# Fitting a minibinder to a flowering-plant MAP kinase kinase

The surface covered by this 64-residue minibinder lies on a mitogen-activated protein kinase kinase from Mesangiospermae. Two largely helical stretches of the target form most of it, one rich in acidic and polar groups, the other mainly nonpolar.

Target sequence: MEYIDMGTLETLAKNGVSLSEQLLSKICYQVLSGLEYLHSHKIIHRDLKPSNILIDSKMDVKISDFGVSKIMQRTLDPCNSYVGTCAYMSPERFDPDTYGSNYDGYAGDIWSLGLTLLELYMGHFPYLAPGQRPDWATLMCAICIGEPPRLPDGASESFRSFIDCCLQKDSSRRWSATQLLSHSFVSSVGRK

Starting binder sequence: MRITELQAYDLTQRALHLSAERVPVTDEDGNRGHGFLINIEVDGRWYELVVFRGKYNLREVPPQ

Folding the sequences together gives this model.
């Protein structure tokens, strides 16, 4: 695979500049199209996050490092060295017994998408205060205990609705990639 | 002592020290599985919070 001048969404977010809803809608449409393709082929990404979303100067977006990687441990172990890998994980990956046996890796990818978009809009990771050092226990408590993060005041109702369709602690209430492609936040982008 | 999710959230957010591990749990209704044992230090006092199936059980413990 040949990449010419591709960066990641993590690079865009690092400068502390929040991305506009118009830009996020275009990015989201392309990520959702990729997820819908993977999910329709029974492939779960399992590691969706800003550093795994590639973008080039033409604003073409691709998902990297997806789903056929080696079988991972299903139970997350406490580890500070793996914070970047667990920060975008859904509540049910941390605590399946609390959030039910609806072990749905497809819905886990949707949670990770919602959290990624929220971070890119806010310009910082939603679960941590500025300067707070993440560790596994802190992330597990923040993600699993309490309410999911929400968009700040000022965001459009369409974007707020989209994020709420992704960031449900009950994975059965999350929309599928196919349903999200028809959501008003992204549906106008898909009409080329 | 059973506490609410909001009380558990507030406690974990105020903690100076947090650690967590997965543990086997059998609740009072006989449900078996794995939960979390969360060790919490707040204001010089130490707690164990057991989280299992949406239930939050807290007890104060000796320091460490």
């Amino acid at each position: 695979m040949e990449y010419i001048d591709m960066g990641t969404l993590e690079t865009l977010a690092k400068n502390g500049v929040s991305l506009s809803e118009q830009l996020l809608s275009k990015i989201c449409y392309q990520v959702l199209s990729g997820l819908e393709y993977l999910h329709s082929h029974k492939i779960i990404h399992r590691d969706l996050k800003p550093s795994n979303i590639l973008i080039d100067s033409k604003m073409d977006v691709k998902i990297s490092d997806f789903g056929v990687s080696k079988i991972m441990q299903r139970t997350l172990d406490p580890c500070n060295s793996y914070v970047g890998t667990c920060a975008y994980m859904s509540p049910e990956r941390f605590d399946p017994d609390t959030y039910g046996s609806n072990y749905d890796g497809y819905a886990g990818d949707i949670w990770s998408l919602g959290l990624t978009l929220l971070e890119l809009y806010m310009g910082h990771f939603p679960y941590l205060a500025p300067g707070q050092r993440p560790d596994w226990a802190t992330l597990m408590c923040a993600i699993c205990i309490g309410e999911p993060p929400r968009l700040p005041d000022g965001a459009s109702e369409s974007f707020r609705s989209f994020i709420d369709c992704c960031l449900q602690k009950d994975s059965s209430r999350r929309w599928s990639a196919t349903q999200l492609l028809s959501h008003s936040f992204v549906s106008s982008v898909g009409r080329k | 002592m059973r506490i609410t999710e909001l009380q558990a959230y507030d406690l974990t957010q105020r903690a100076l020290h947090l650690s967590a591990e997965r543990v086997p749990v059998t609740d009072e209704d006989g449900n078996r599985g794995h939960g979390f044992l969360i060790n919490i230090e707040v204001d010089g006092r130490w707690y164990e919070l057991v989280v299992f199936r949406g239930k939050y059980n807290l007890r104060e413990v000796p320091p460490q």

The first stretch runs from target F94 to Y99 and the second from D135 to E147, with K169 nearby. The binder meets them with a helix, several strands and a loop. All structures here are predictions, and every outcome is computed from them rather than measured. Each variant is compared with its parent, the best design up to that point.

## Variant 1: Y56M

Y56M leaves computed binding essentially unchanged. On the binder's fourth strand, tyrosine rests against target I145, and methionine does the same. Either side chain seems able to supply the nonpolar surface for this contact. The starting design remains the parent.

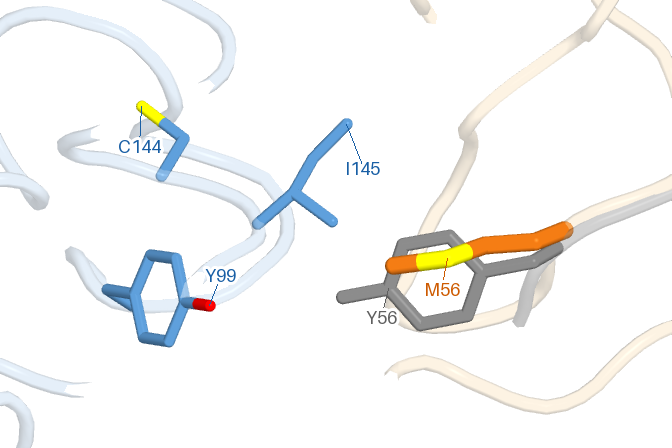
Y56M beside target Y99, C144 and I145, with the old side chain in gray, the new one in orange and target residues in blue. Each close-up shows one of several predicted models, with close polar atoms joined by dashes; the text counts only contacts that most of the models share.

## Variant 2: E5W

E5W is predicted to destabilize the complex. From the binder's helix, E5 touches target G146 and forms a salt bridge with K169, although it also lies near the like charge of E147. With tryptophan, the binder cannot be placed reliably. A bulky ring probably suits this charged edge poorly, and E5 stays.

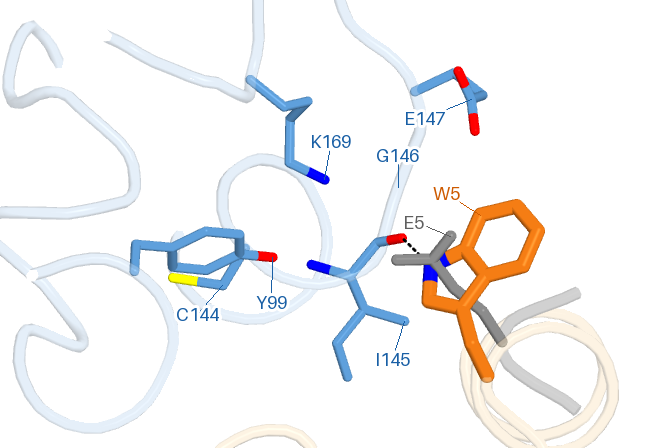
E5W near target I145, G146, E147 and K169.

## Variant 3: T12S

With T12S, computed binding goes down. The parent's threonine, also on the helix, lies against target C141. Serine keeps the hydroxyl but lacks the methyl group, so lost packing is a plausible cause, though the variant's position on the target is uncertain. T12 is retained.

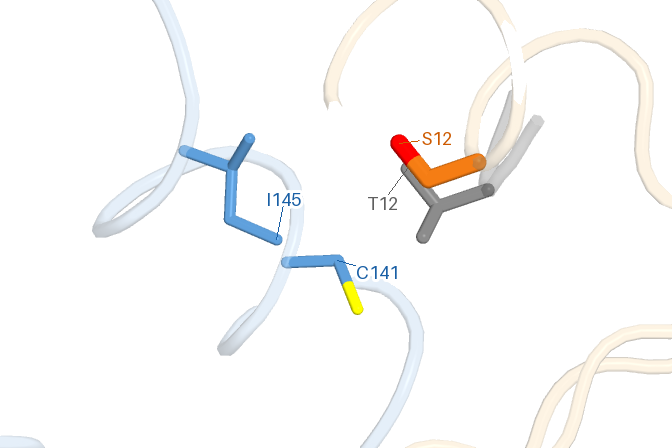
T12S alongside target C141 and I145.

## Variant 4: R53A

The R53A variant is less likely to bind, by the model. In the parent, this loop residue hydrogen-bonds to target T98 through its backbone. Alanine could in principle do likewise, so that contact does not explain the result, and the variant gives no dependable arrangement to inspect. Arginine stays.

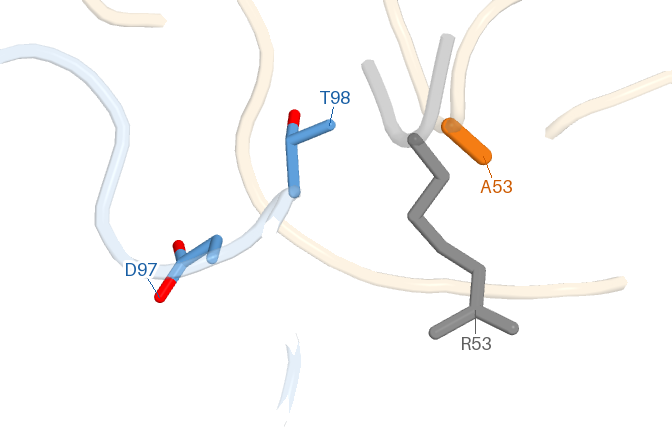
R53A with target D97 and T98.

## Variant 5: F36I

F36I is predicted to be damaging. From the second strand, F36 spans both target stretches, touching F94, D95, W136 and M140. The shorter, branched isoleucine probably cannot cover the same area, and the model finds no convincing fit for it. The parent is unchanged.

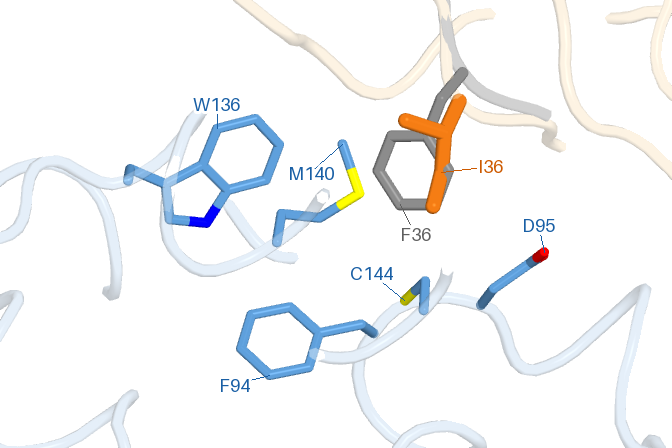
F36I among target F94, D95, W136, M140 and C144.

## Variant 6: S19W

The modelled interface deteriorates with S19W. On the first strand, S19 only grazes target A137, so it has little contact to lose. The much larger tryptophan may be hard to accommodate, but the variant's placement is too uncertain to show a clash. The mutation is dropped.

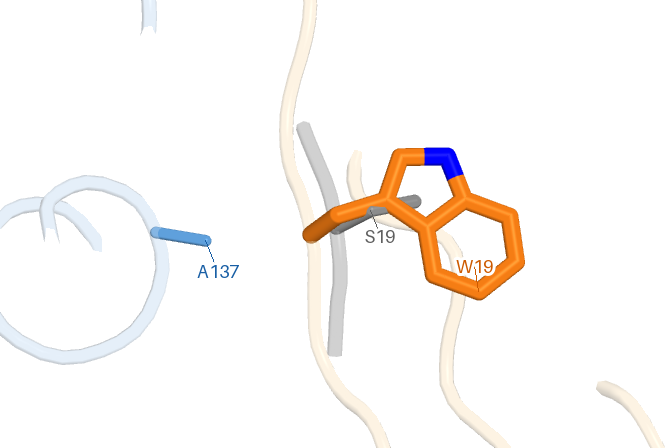
S19W near target A137, with the variant laid onto the parent's pose.

## Variant 7: E5Q

E5Q is predicted to stabilize the complex. Glutamine gives up the salt bridge to target K169 and the contact with G146, but it lies against I145 and hydrogen-bonds to both the I145 backbone and E147. Its neutral amide can donate hydrogen bonds, which likely turns repulsion from E147 into attraction. Although binder H34 loses its backbone hydrogen bond to target D97, this variant becomes the parent.

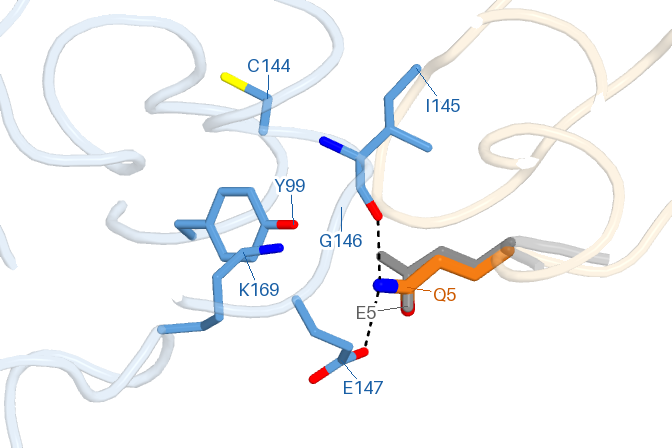
E5Q beside target I145, G146, E147 and K169.

## Variant 8: A20M

Computed binding goes down sharply with A20M. In the parent, this first-strand alanine sits against target A137, whereas the methionine variant has no well-defined docking position. The strand probably approaches the target helix too closely to admit a long side chain. A20 is kept.

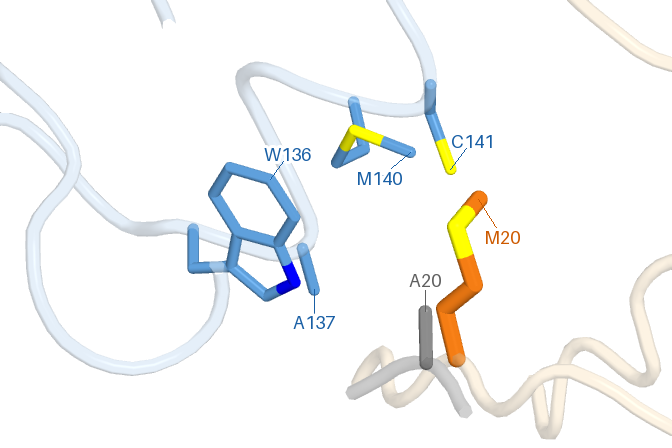
A20M with target W136, A137, M140 and C141.

## Variant 9: H34P

H34P is predicted to be severely damaging. H34, on the second strand, makes only glancing contact with target D97 in this parent, so the cause may lie in the binder's backbone. Proline lacks an amide hydrogen and often distorts strands. No reliable complex emerges, and histidine stays.

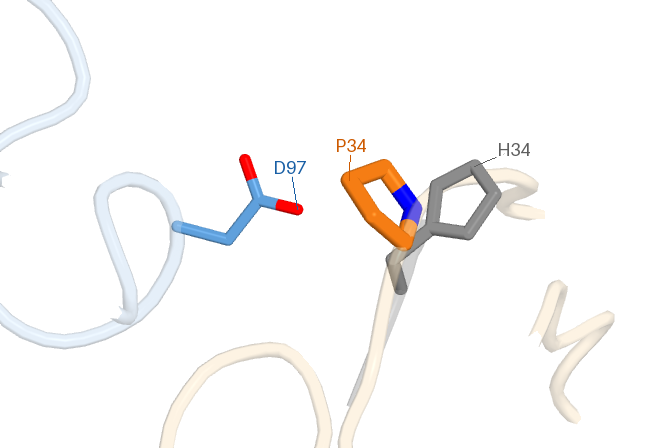
H34P next to target D97.

## Variant 10: L18I

L18I makes the design less likely to bind, by the model. On the first strand, leucine reaches target A137 and C141, while isoleucine reaches only A137. Binder H34 regains its backbone hydrogen bond to target D97, but this apparently does not compensate. Since the two side chains are isomers, the position of the branch seems to matter. Leucine is retained.

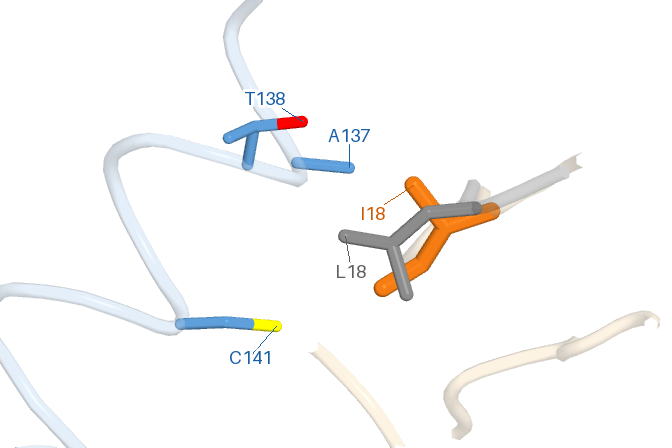
L18I alongside target A137, T138 and C141.

## Variant 11: F36I

Made now in the parent carrying Q5, F36I is predicted to destabilize the complex greatly. Phenylalanine still contacts target F94, D95, W136 and M140, and isoleucine again leaves the binder's placement unresolved. A loss in both backgrounds suggests that this site needs a broad side chain. F36 remains.

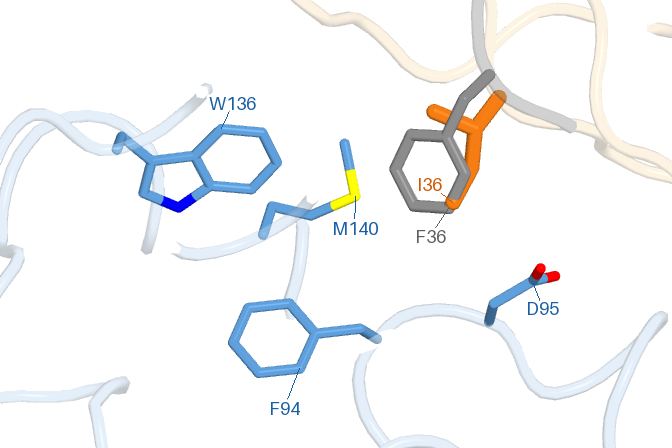
F36I with target F94, D95, W136 and M140.

## Variant 12: F36W

F36W is predicted to be tolerated, with no clear gain or loss. Tryptophan preserves the packing with target F94, W136 and M140, loses that with D95, and adds a hydrogen bond to the F94 backbone. Elsewhere, binder L18 gains contact with target T138, while binder R22 loses a salt bridge to target D97. These changes appear to balance, and the contrast with isoleucine points to a preference for aromatic rings. The parent keeps F36.

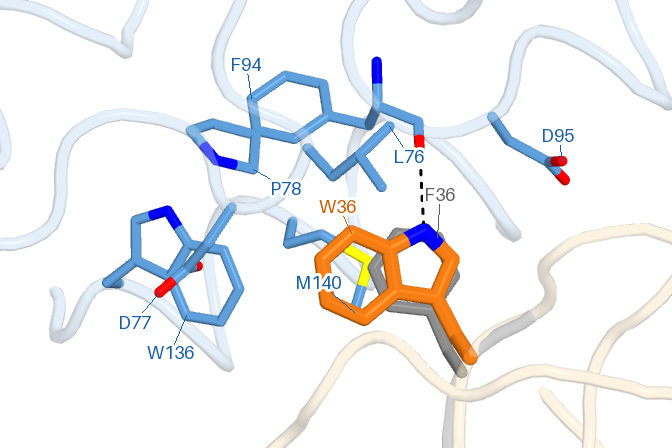
F36W among target residues including F94, D95, W136 and M140.

## Variant 13: Q5L

With Q5L, the modelled interface deteriorates badly. Leucine is close to glutamine in size, but its side chain cannot hydrogen-bond to target E147 or the I145 backbone, and the model cannot settle on a bound arrangement. Together with E5W, this suggests that the position needs a compact polar group. Q5 stays.

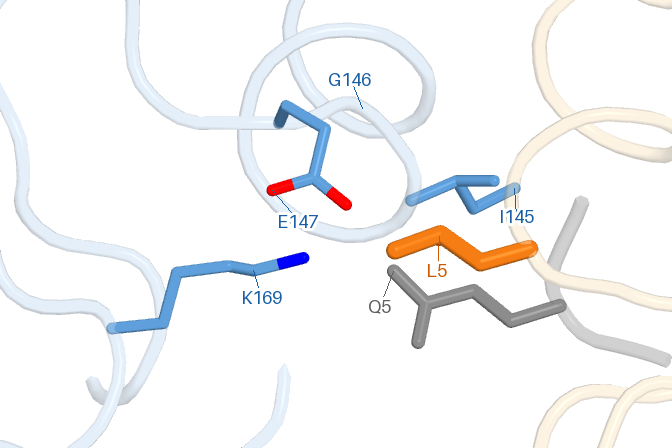
Q5L near target I145, G146, E147 and K169.

## Variant 14: R22I

The R22I variant is far less likely to bind, by the model. In the parent, R22 extends from the first strand to form a salt bridge with target D97. Isoleucine has neither the charge nor the reach for this, which may be why no trustworthy complex is obtained. Arginine is kept.

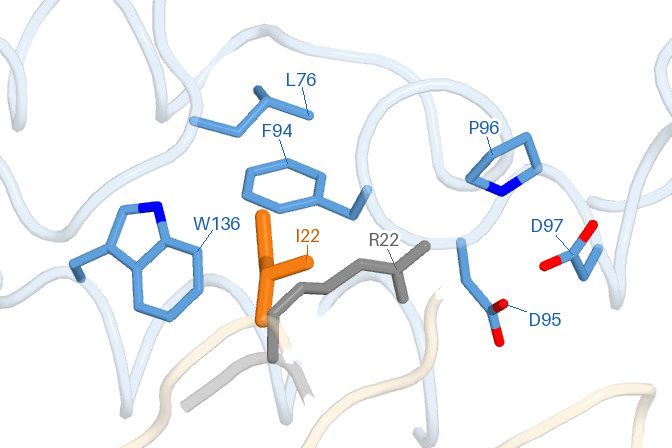
R22I with target residues including F94, D95, P96 and D97.

## Variant 15: G54H

G54H is predicted to be advantageous. The loop glycine makes a backbone hydrogen bond to target T98, whereas histidine lies against both T98 and Y99. Binder H34 also recovers its backbone hydrogen bond to target D97, while binder F36 loses contact with target F94. The added packing and restored bond plausibly outweigh the losses. G54H joins E5Q in the new parent.

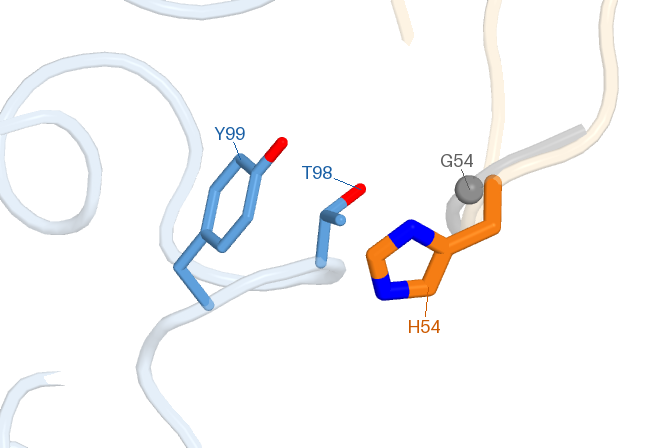
G54H beside target T98 and Y99.

## Variant 16: V51K

Computed binding goes up markedly with V51K. On the third strand, valine scarcely reaches target I145. Lysine forms a salt bridge with target D95, hydrogen-bonds to T98 and lies along C144 and I145. Its hydrocarbon stem and charged tip probably let it serve both target stretches at once. Binder R22 also gains contact with target P96, while binder H54 loses contact with target Y99. The mutation is carried forward.

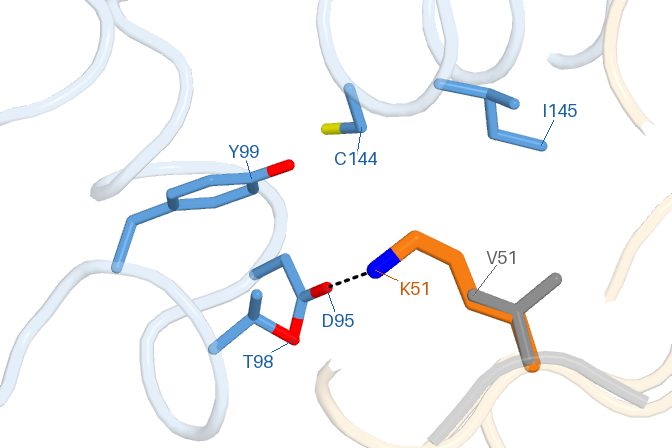
V51K among target D95, T98, Y99, C144 and I145.

## The resulting design

The best design of the series combines E5Q, V51K and G54H. Its computed binding is far better than that of the starting design, and its interface is predicted with confidence.

Final binder sequence: MRITQLQAYDLTQRALHLSAERVPVTDEDGNRGHGFLINIEVDGRWYELVKFRHKYNLREVPPQ

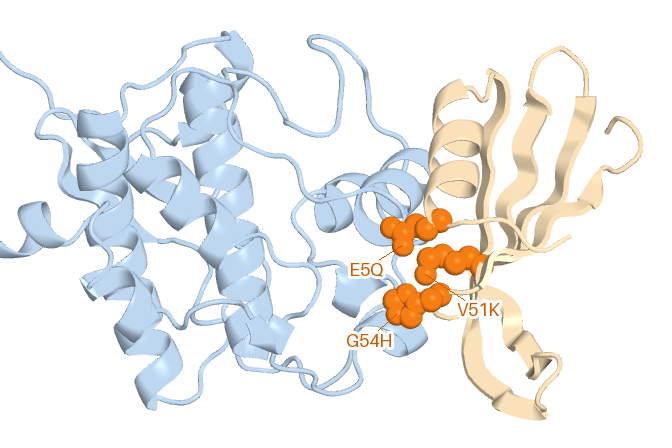
The whole final complex, with the target in pale blue, the binder in pale orange and side chains that differ from the start as orange spheres.

## What this target wants from a binder

Facing the target's acidic groups, the predictions favor long, positive side chains and hydrogen-bond donors. Binder K51 pairs with target D95, binder R22 with D97, and the neutral amide of binder Q5 with E147 and the I145 backbone. In the binder loop beside target T98, they favor arginine over alanine at 53 and histidine over glycine at 54.

Over the nonpolar stretch, the predictions favor matching shape: an aromatic ring at binder position 36 against target W136 and M140, a small residue at 20 against A137, and leucine at 18 and threonine at 12 against C141. Binder position 56 accepts tyrosine or methionine. Binder Y9 and I38 also contact this stretch, but their alternatives are untested.

By the same predictions, the changes to avoid in the binder are hydrophobic replacements at 5 or 22, added bulk at 19 or 20, isoleucine at 18 or 36, serine at 12, and proline in the strand at 34.